# Shaping a minibinder against a PfkB-domain carbohydrate kinase

The target is a carbohydrate kinase PfkB domain-containing protein from Planctomycetaceae, possibly one domain of a longer chain.

Target sequence: MRVVTFGEVMIRLAPEGLLRVRQVLPGRFEATFGGGELNVAVSIAHQGGQSAYLSSLPDNPLTDCLEQEMRKFGVDTGLLRRIDRGRFGIYFVETGANQRGGTVIYDRDGTSISLEEADAYDFESAFSGAGWLHITGITPAISLPAAGAARAAVEAASAAGLTVSCDLNFRKKLWNWQPGTKNRRPGS

Starting binder, 90 residues: SNVVTKEFETEDGLIVTVVIDKDENTVEITLRKGDKVATVTATLSSAALPTDGDPWVWFFPDEDTGDFLLVILLDEELYRLYYEDGELYQ

Predicted structure:
Amino acid sequence: MRVVTFGEVMIRLAPEGLLRVRQVLPGRFEATFGGGELNVAVSIAHQGGQSAYLSSLPDNPLTDCLEQEMRKFGVDTGLLRRIDRGRFGIYFVETGANQRGGTVIYDRDGTSISLEEADAYDFESAFSGAGWLHITGITPAISLPAAGAARAAVEAASAAGLTVSCDLNFRKKLWNWQPGTKNRRPGS
Amino acid sequence: SNVVTKEFETEDGLIVTVVIDKDENTVEITLRKGDKVATVTATLSSAALPTDGDPWVWFFPDEDTGDFLLVILLDEELYRLYYEDGELYQ
């Protein structure tokens, strides 16, 4: 049974250990790929299952690196869309320690998935031979196009008889990525 | 037809009723758990809301804190409402 996950992946930038961003800039960060939906796809592949990750990303070397990482873990790369618009999203994270929680700084305006319209996706083809769609609440919260795409994905998966899982329990750190609609900031 | 109601229930028994009033451009959220009831209202837009179509509503609770995110897709408009400490933010 093949699982399709749909969402945004971003580049995660973390200072070494428990250092804060201002202690290392200008300097070095550990850069990895972060995204809940990709992590689920990787976890399934690690357990010997079949998974594919569906997303829209810019056609550039950052996406090349992501595809190499996906292949390393056995995640099917055939659903990853490369488009001529937008960018790869980035976030900085400071690991929490004796001081309670960590902090997150998002730089994700204008990402490719935030710009891609629902009708650009071929969900019928993407779900062919799949039994499961996984999404999270992050995807519909990204942008109007991404909300429309999330709706269309759920509708297409349901019509094709897939099981649809949706993470309805969010983490507090996800709320800190919504600048402009809240007065909360990371690390207040 | 211009007033749409959606209802959600969490695993710990909080019932959340969302009433979208397209004529008043408002959302009213009622939280009920046992005998406790609280209501908050927000204006969705200063402009007239689309009158056609049924809104698509996602509800994302944090059961540890009682916070939640509500995402409303109505035609070509997206509304994000965050509930924290008895207050509603957009």
């Amino acid at each position: 049974m093949r699982v399709v996950t749909f969402g945004e992946v971003m580049i995660r930038l973390a200072p070494e250990g428990l250092l804060r961003v201002r202690q290392v800039l200008p300097g070095r960060f550990e850069a990895t790929f972060g995204g809940g939906e990709l992590n689920v796809a990787v976890s399934i592949a690690h357990q010997g299952g079949q998974s594919a990750y569906l997303s829209s990303l810019p056609d550039n070397p950052l996406t090349d690196c992501l595809e190499q990482e996906m292949r390393k873990f056995g995640v099917d790369t055939g659903l990853l869309r490369r488009i001529d618009r937008g960018r790869f999203g980035i976030y900085f994270v400071e690991t929490g320690a004796n001081q309670r929680g960590g902090t997150v700084i998002y730089d994700r305006d204008g990402t490719s998935i935030s710009l891609e319209e629902a009708d650009a996706y071929d969900f019928e083809s993407a779900f062919s031979g799949a039994g499961w769609l996984h999404i999270t609440g992050i995807t519909p919260a990204i942008s109007l196009p991404a909300a429309g795409a999330a709706r269309a994905a759920v509708e297409a998966a349901s019509a094709a008889g897939l099981t649809v899982s949706c993470d309805l329990n969010f983490r507090k750190k996800l709320w800190n990525w919504q600048p402009g609609t809240k007065n909360r900031r990371p690390g207040s | 037809s211009n007033v749409v109601t959606k209802e959600f229930e969490t695993e710990d028994g909080l019932i959340v009723t969302v009433v979208i009033d397209k004529d008043e451009n408002t959302v009213e959220i009622t939280l009920r758990k046992g005998d406790k009831v609280a209501t908050v209202t927000a204006t969705l837009s200063s402009a007239a809301l689309p009158t056609d179509g049924d809104p698509w509503v996602w509800f994302f609770p944090d059961e540890d804190t009682g916070d939640f995110l509500l995402v409303i897709l109505l035609d070509e408009e997206l509304y994000r409402l965050y509930y924290e400490d008895g207050e509603l933010y957009q």

The site centres on the target's helical stretches around G137 to L144 and A147 to E155, with loops alongside. The starting binder lays a β-sheet across it. Strand 5 presents W56, W58 and F60, strand 6 presents L69, V71 and L73, and strand 7 presents L78, R80, Y82 and E84.

All structures and binding outcomes here come from computation, and none is a measurement. Each step edits the best design so far and is compared with it. Edited positions always belong to the binder.

## The sheet and its neighbouring loop

The first step combines P61I and L78I. P61, in strand 5, only grazes the target's L168, while L78, in strand 7, rests on the target's S143, L144 and A147. The predicted effect is negative, and the starting design stays. The variant has no reliable placement on the target. Removing proline may alter the strand, or isoleucine's branch near the backbone may fit poorly at 78, but the pair does not tell us which edit matters.

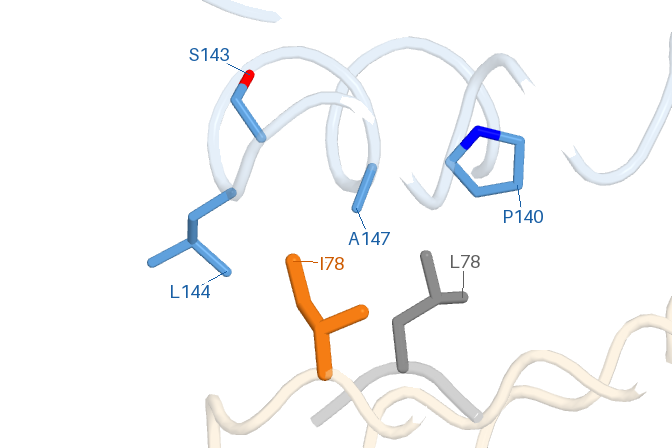
L78I beside the target's P140, S143, L144 and A147, with the old side chain gray, the new one orange and target residues blue. In every panel, a dashed line is a polar contact in that particular model; only those that persist from model to model count as bonds in the text.

Next comes W58F. This strand 5 tryptophan lies against the target's P140, A150 and R151. Predicted affinity decreases, so the edit is dropped. No convincing pose emerges. In this arrangement of the interface, the smaller ring may cover too little of the helical surface.

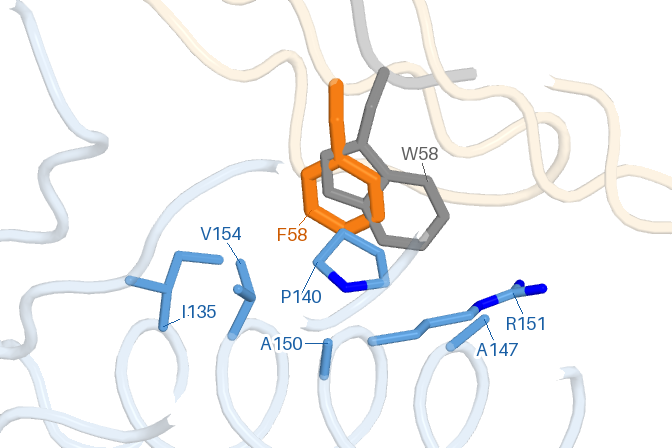
W58F among the target's I135, P140, A147, A150, R151 and V154.

E76N removes a negative charge from the loop before strand 7, where the glutamate just brushes the target's L144. The edit is expected to help, and it is carried forward. N76 touches L144 just as lightly, but the binder shifts. Its A47 and W58 gain packing on the target's C166, and its D52 comes near the like-charged E155. Meanwhile, binder W56 leaves V154 and E155, and L78 leaves A147. A neutral residue may sit more easily beside leucine, though the local contact does not explain the gain.

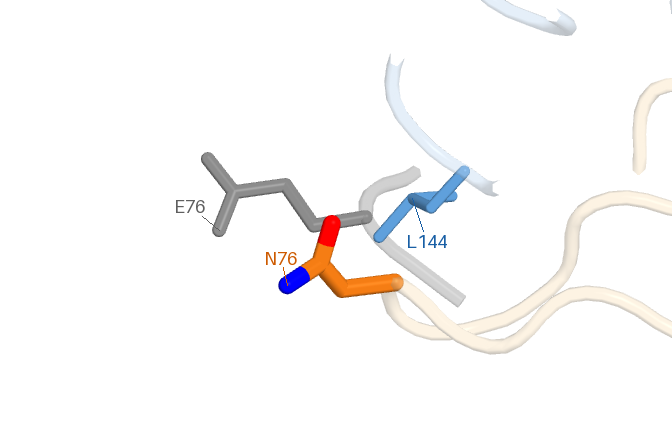
E76N next to the target's L144.

F60Q replaces a strand 5 ring that packs against the target's T136, G137, P140, C166 and L168. Predicted affinity increases, and Q60 joins the best design so far. The glutamine retains packing on T136, G137 and L168, and it hydrogen-bonds to the backbone of G137 and C166. The pose moves again: binder W56 reaches P140, and W58 trades A150 for T136 and G137. Binder A47 loses C166, and D52 moves away from E155.

The likely lesson is that a patch covered by an aromatic ring can still contain polar backbone groups. An amide can pair with them, whereas phenylalanine can only bury them.

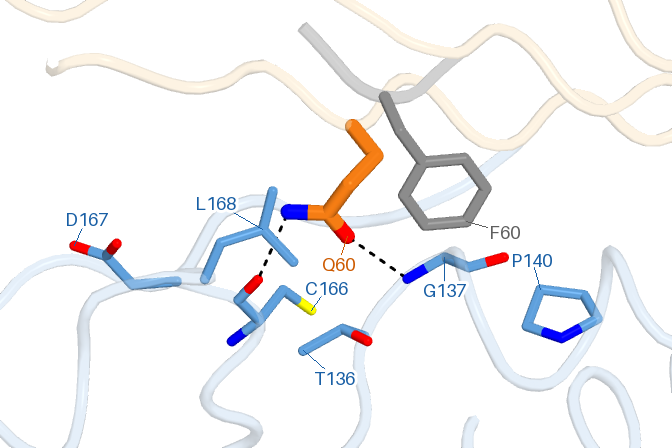
F60Q with the target's T136, G137, P140, C166, D167 and L168.

R80Y alters a strand 7 arginine that packs on the target's A141 and hydrogen-bonds to the backbone of A141 and I142. The predicted effect is strongly negative, and R80 stays. The variant cannot be placed with confidence. Arginine's flexible chain carries hydrogen-bond donors well suited to carbonyls near a helix end, and a rigid tyrosine probably cannot reproduce that geometry.

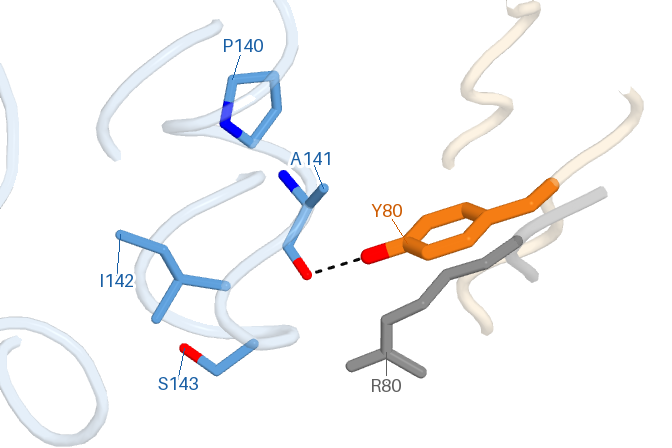
R80Y near the target's P140, A141, I142 and S143.

## The charged edge and the surface around P140

E11K reverses a charge in a binder loop. E11 forms salt bridges with the target's K173 and R184 and packs on R184, but it also lies near the like-charged D167. Predicted affinity is essentially unchanged, so E11 remains. K11 loses the bridges and sits close to the positive K173, while a shift in pose takes binder W58 off the target's P186. The bridges apparently contribute little overall, perhaps because water and the nearby aspartate offset them.

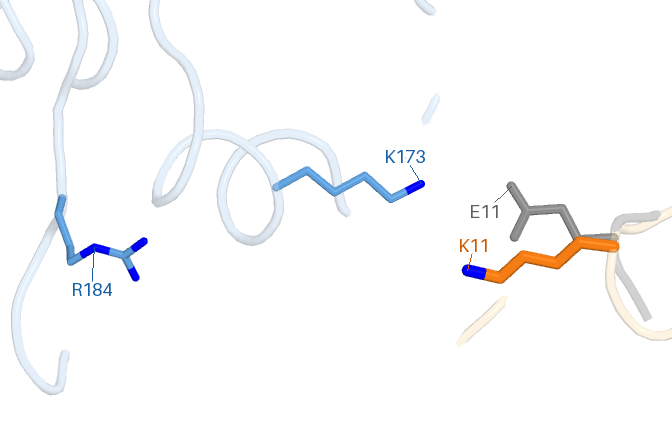
E11K with the target's K173 and R184.

The next step pairs E9D with V71W. E9, in strand 1, has only a glancing contact with the target's R184, while V71, in strand 6, sits on the target's P140 and A141. The pair is expected to hurt badly, and neither edit is kept. There is no dependable pose to inspect. Crowding by the large tryptophan is plausible, although its effect cannot be separated from that of the shorter acid.

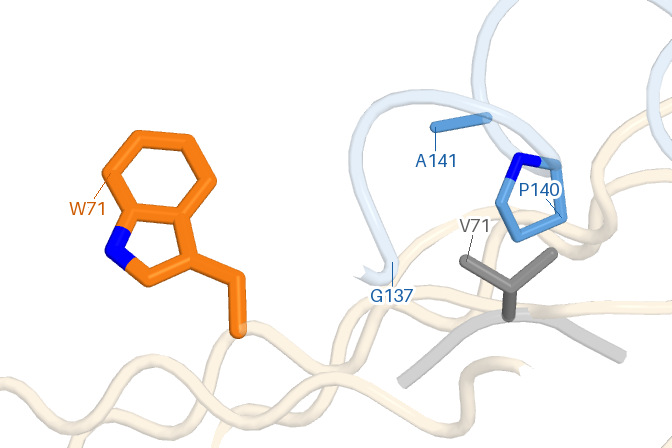
V71W laid onto the earlier design's pose, with the target's G137, P140 and A141.

E11R returns to the glutamate that bridges the target's K173 and R184 beside D167. The predicted effect is neutral, and the best design so far stands. R11 makes a salt bridge with D167 but is near the like-charged K173. Glutamate, lysine and arginine all fare similarly here, suggesting that this patch of mixed charges has little preference for either sign.

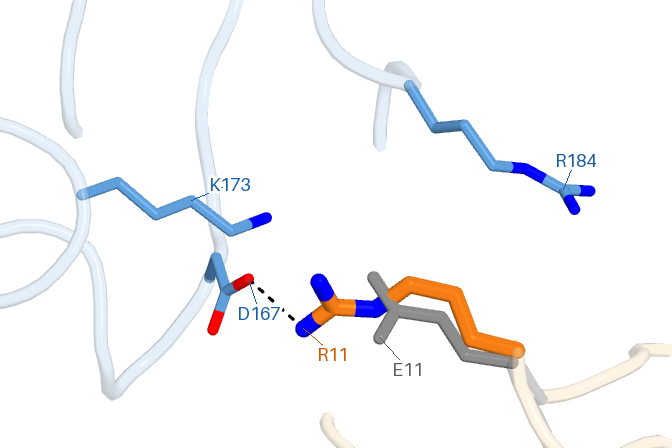
E11R among the target's D167, K173 and R184.

W58F is now tried in a binder carrying N76 and Q60. Here W58 contacts the target's I135, T136, G137, P140, V154, C166 and P186. Predicted affinity increases, and F58 is adopted. The phenylalanine keeps I135, T136, G137, P140 and C166, giving up the others. As the binder resettles, its W56 gains the target's A150, L69 gains G137, and L73 gains A147.

The same edit was predicted to hurt the starting design. The intervening edits have moved position 58 toward T136 and G137, where a smaller ring probably lets neighbouring side chains settle closer. An edit's value depends on the design that receives it.

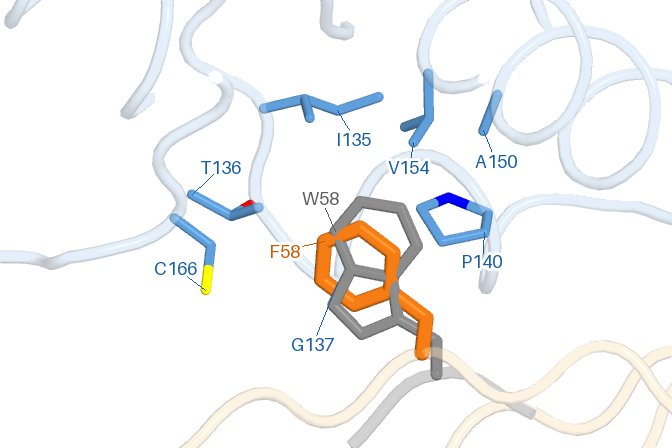
W58F with the target's I135, T136, G137, P140, A150, V154 and C166.

V71F puts a ring in place of the valine resting on the target's P140 and A141. Predicted affinity decreases sharply, so V71 is retained. The model finds no trustworthy pose. Since this edit is made alone, it implicates position 71 directly. The sheet probably lies too close to the helix for an aromatic side chain, which also fits the result with tryptophan.

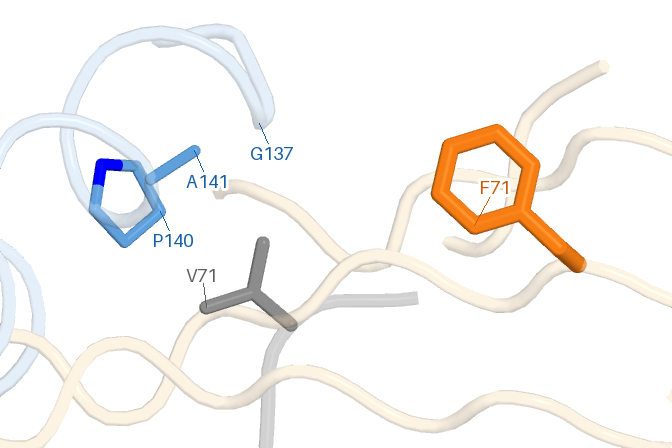
V71F laid onto the earlier design's pose, beside the target's G137, P140 and A141.

## The flanking loops and the L144 side

L49P and E63D change two loop residues, neither of which has a consistent contact with the target. Their joint predicted effect is positive, and both are carried forward. P49 packs on the target's V164, and D63 hydrogen-bonds to its N169. Binder A47 regains C166, P50 meets V154, and the backbone of G53 hydrogen-bonds to R151. In exchange, binder E11 moves away from D167 and loses its K173 bridge, and L69 loses its packing on G137.

Proline may hold its loop in a useful shape, and the shorter acid may position its carboxylate better. Neither edit is tested alone, so the credit belongs to the pair.

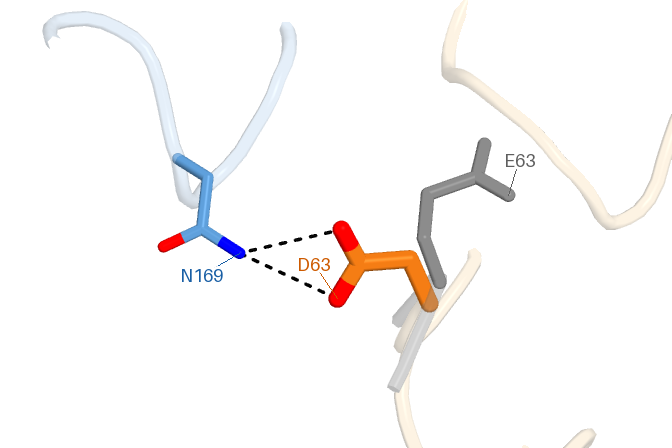
E63D beside the target's N169.

L78S shortens the strand 7 leucine that covers the target's S143 and L144 and makes it polar. This is expected to hurt greatly, and the leucine stays. No credible pose is found. Serine probably leaves the nonpolar surface of L144 uncovered. The earlier isoleucine variant hints that shape also matters, though it carried a second edit.

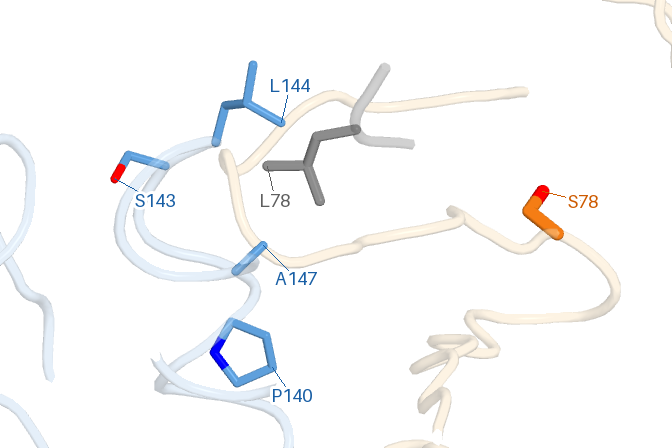
L78S laid onto the earlier design's pose, with the target's P140, S143, L144 and A147.

A47I enlarges a loop alanine that packs on the target's C166 and hydrogen-bonds through its backbone to D167. Predicted affinity decreases, and the edit is set aside. I47 loses both interactions and packs on the target's K173 instead, while binder L69 regains G137. The branched side chain likely keeps the loop from approaching closely enough for its backbone to bond.

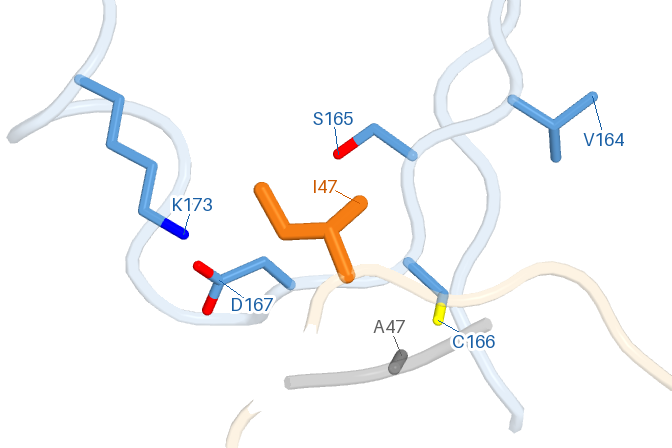
A47I with the old binder laid onto the new pose, showing the target's V164, S165, C166, D167 and K173.

N76S shortens the loop asparagine that skims the target's L144. The predicted effect is negligible, so N76 remains. Serine makes the same faint contact. This suggests that a small, neutral, polar residue is enough here and that the amide has no special role.

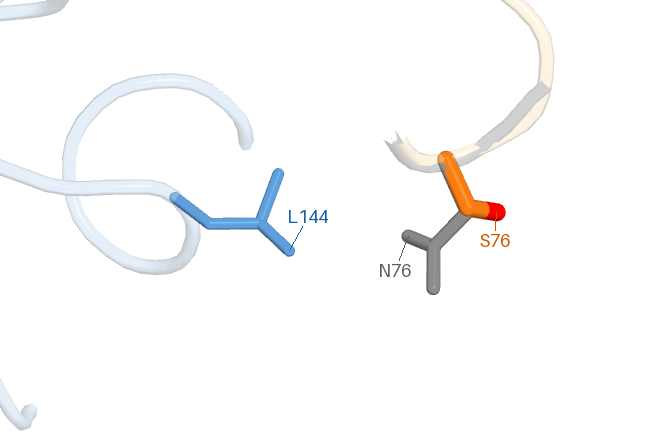
N76S next to the target's L144.

L69N changes a strand 6 leucine that lightly touches the target's G137, I138 and A141. The edit is expected to hurt and is not kept. N69 has no persistent contact with the target. Even loose nonpolar cover may be useful here, or leucine may support the strand better than asparagine does. Unlike Q60, this amide finds no hydrogen-bond partner across the interface.

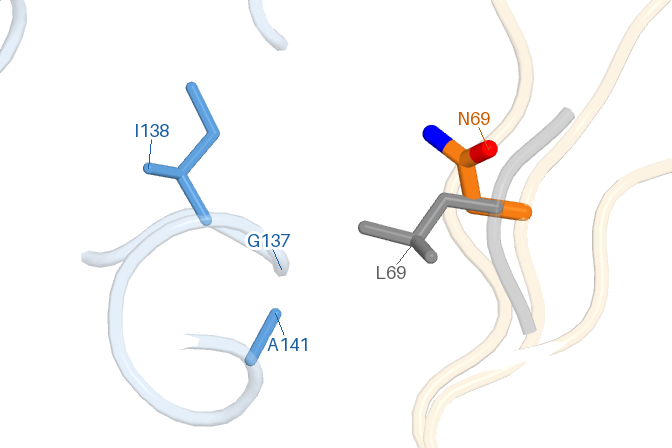
L69N near the target's G137, I138 and A141.

S46E adds a charge to a loop position in slight contact with the target's D167 and K173. Predicted affinity holds about level, and S46 stays. The glutamate forms a salt bridge with K173 but also approaches the like-charged D167. As at position 11, attraction and repulsion may roughly cancel.

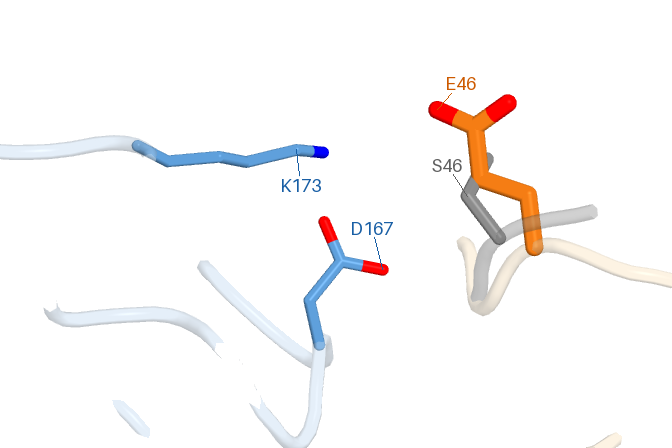
S46E with the target's D167 and K173.

N76F places an aromatic ring at the loop position that grazes the target's L144. The predicted effect is strongly negative, so asparagine is retained. F76 still hardly contacts L144. Elsewhere, binder P50 loses V154, G53 loses its hydrogen bond to R151, and Q60 loses packing on G137, although L69 gains it. The ring seems to disturb how the binder sits without adding useful packing of its own.

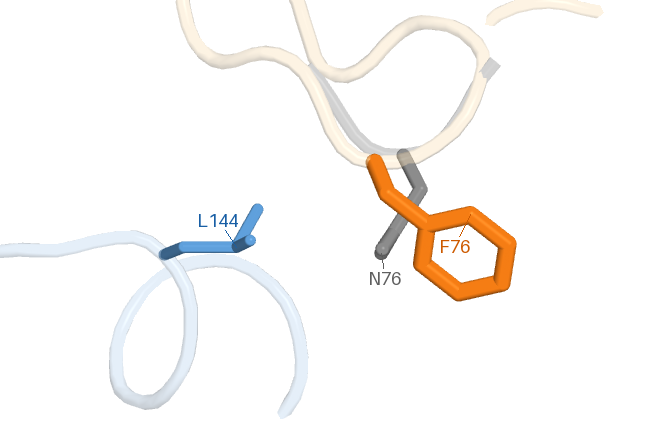
N76F beside the target's L144.

## Strand 5 against T136 and G137

F58N replaces the ring lying on the target's T136, G137, P140 and C166 with a small amide. Predicted affinity decreases steeply, and F58 stays. The variant has no well-defined pose. Both tryptophan and phenylalanine can support a modelled complex from this position, so asparagine probably removes essential nonpolar bulk. The ring-to-amide exchange that suits position 60 does not transfer two residues along the strand.

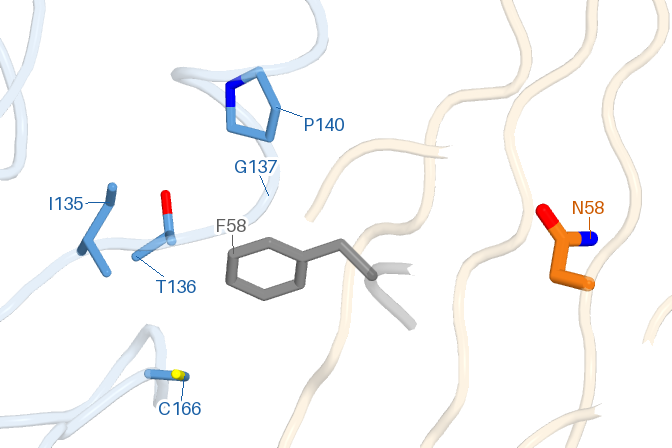
F58N laid onto the earlier design's pose, with the target's I135, T136, G137, P140 and C166.

## What the target wants from a binder

The best design overall carries L49P, W58F, F60Q, E63D and E76N. Its predicted binding is far better than that of the start, and its interface is modelled with confidence.

Final sequence: SNVVTKEFETEDGLIVTVVIDKDENTVEITLRKGDKVATVTATLSSAAPPTDGDPWVFFQPDDDTGDFLLVILLDNELYRLYYEDGELYQ

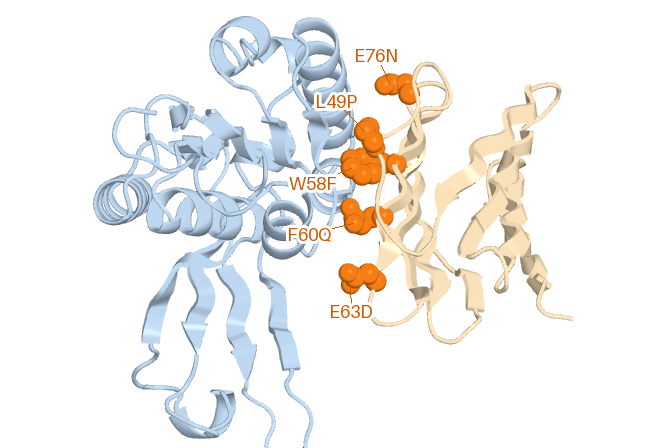
The whole final complex, with the target pale blue, the binder pale orange and the side chains that differ from the start as orange spheres.

The predictions favor a closely fitted nonpolar centre around the target's P140. Binder position 58 needs an aromatic ring, with phenylalanine preferred once N76 and Q60 are present. Position 71 suits a compact valine, position 78 a leucine against S143 and L144, and position 69 leucine over asparagine. W56 and L73 extend the packing across the target's A147, A150 and R151, though neither is varied.

Beside this centre, the predictions favor side chains that bond to the target's backbone: glutamine at 60 for G137 and C166, and arginine at 80 for A141. In the loops, they favor a small alanine at 47, P49 and D63 as a pair, and a small, neutral, polar residue at 76.

They argue against aromatic rings at 71, 76 and 80, branched bulk at 47, and small polar replacements at 58, 69 and 78. Changing charges at 11 or 46 brings no predicted gain, probably because the target's D167 and K173 present opposite charges so close together.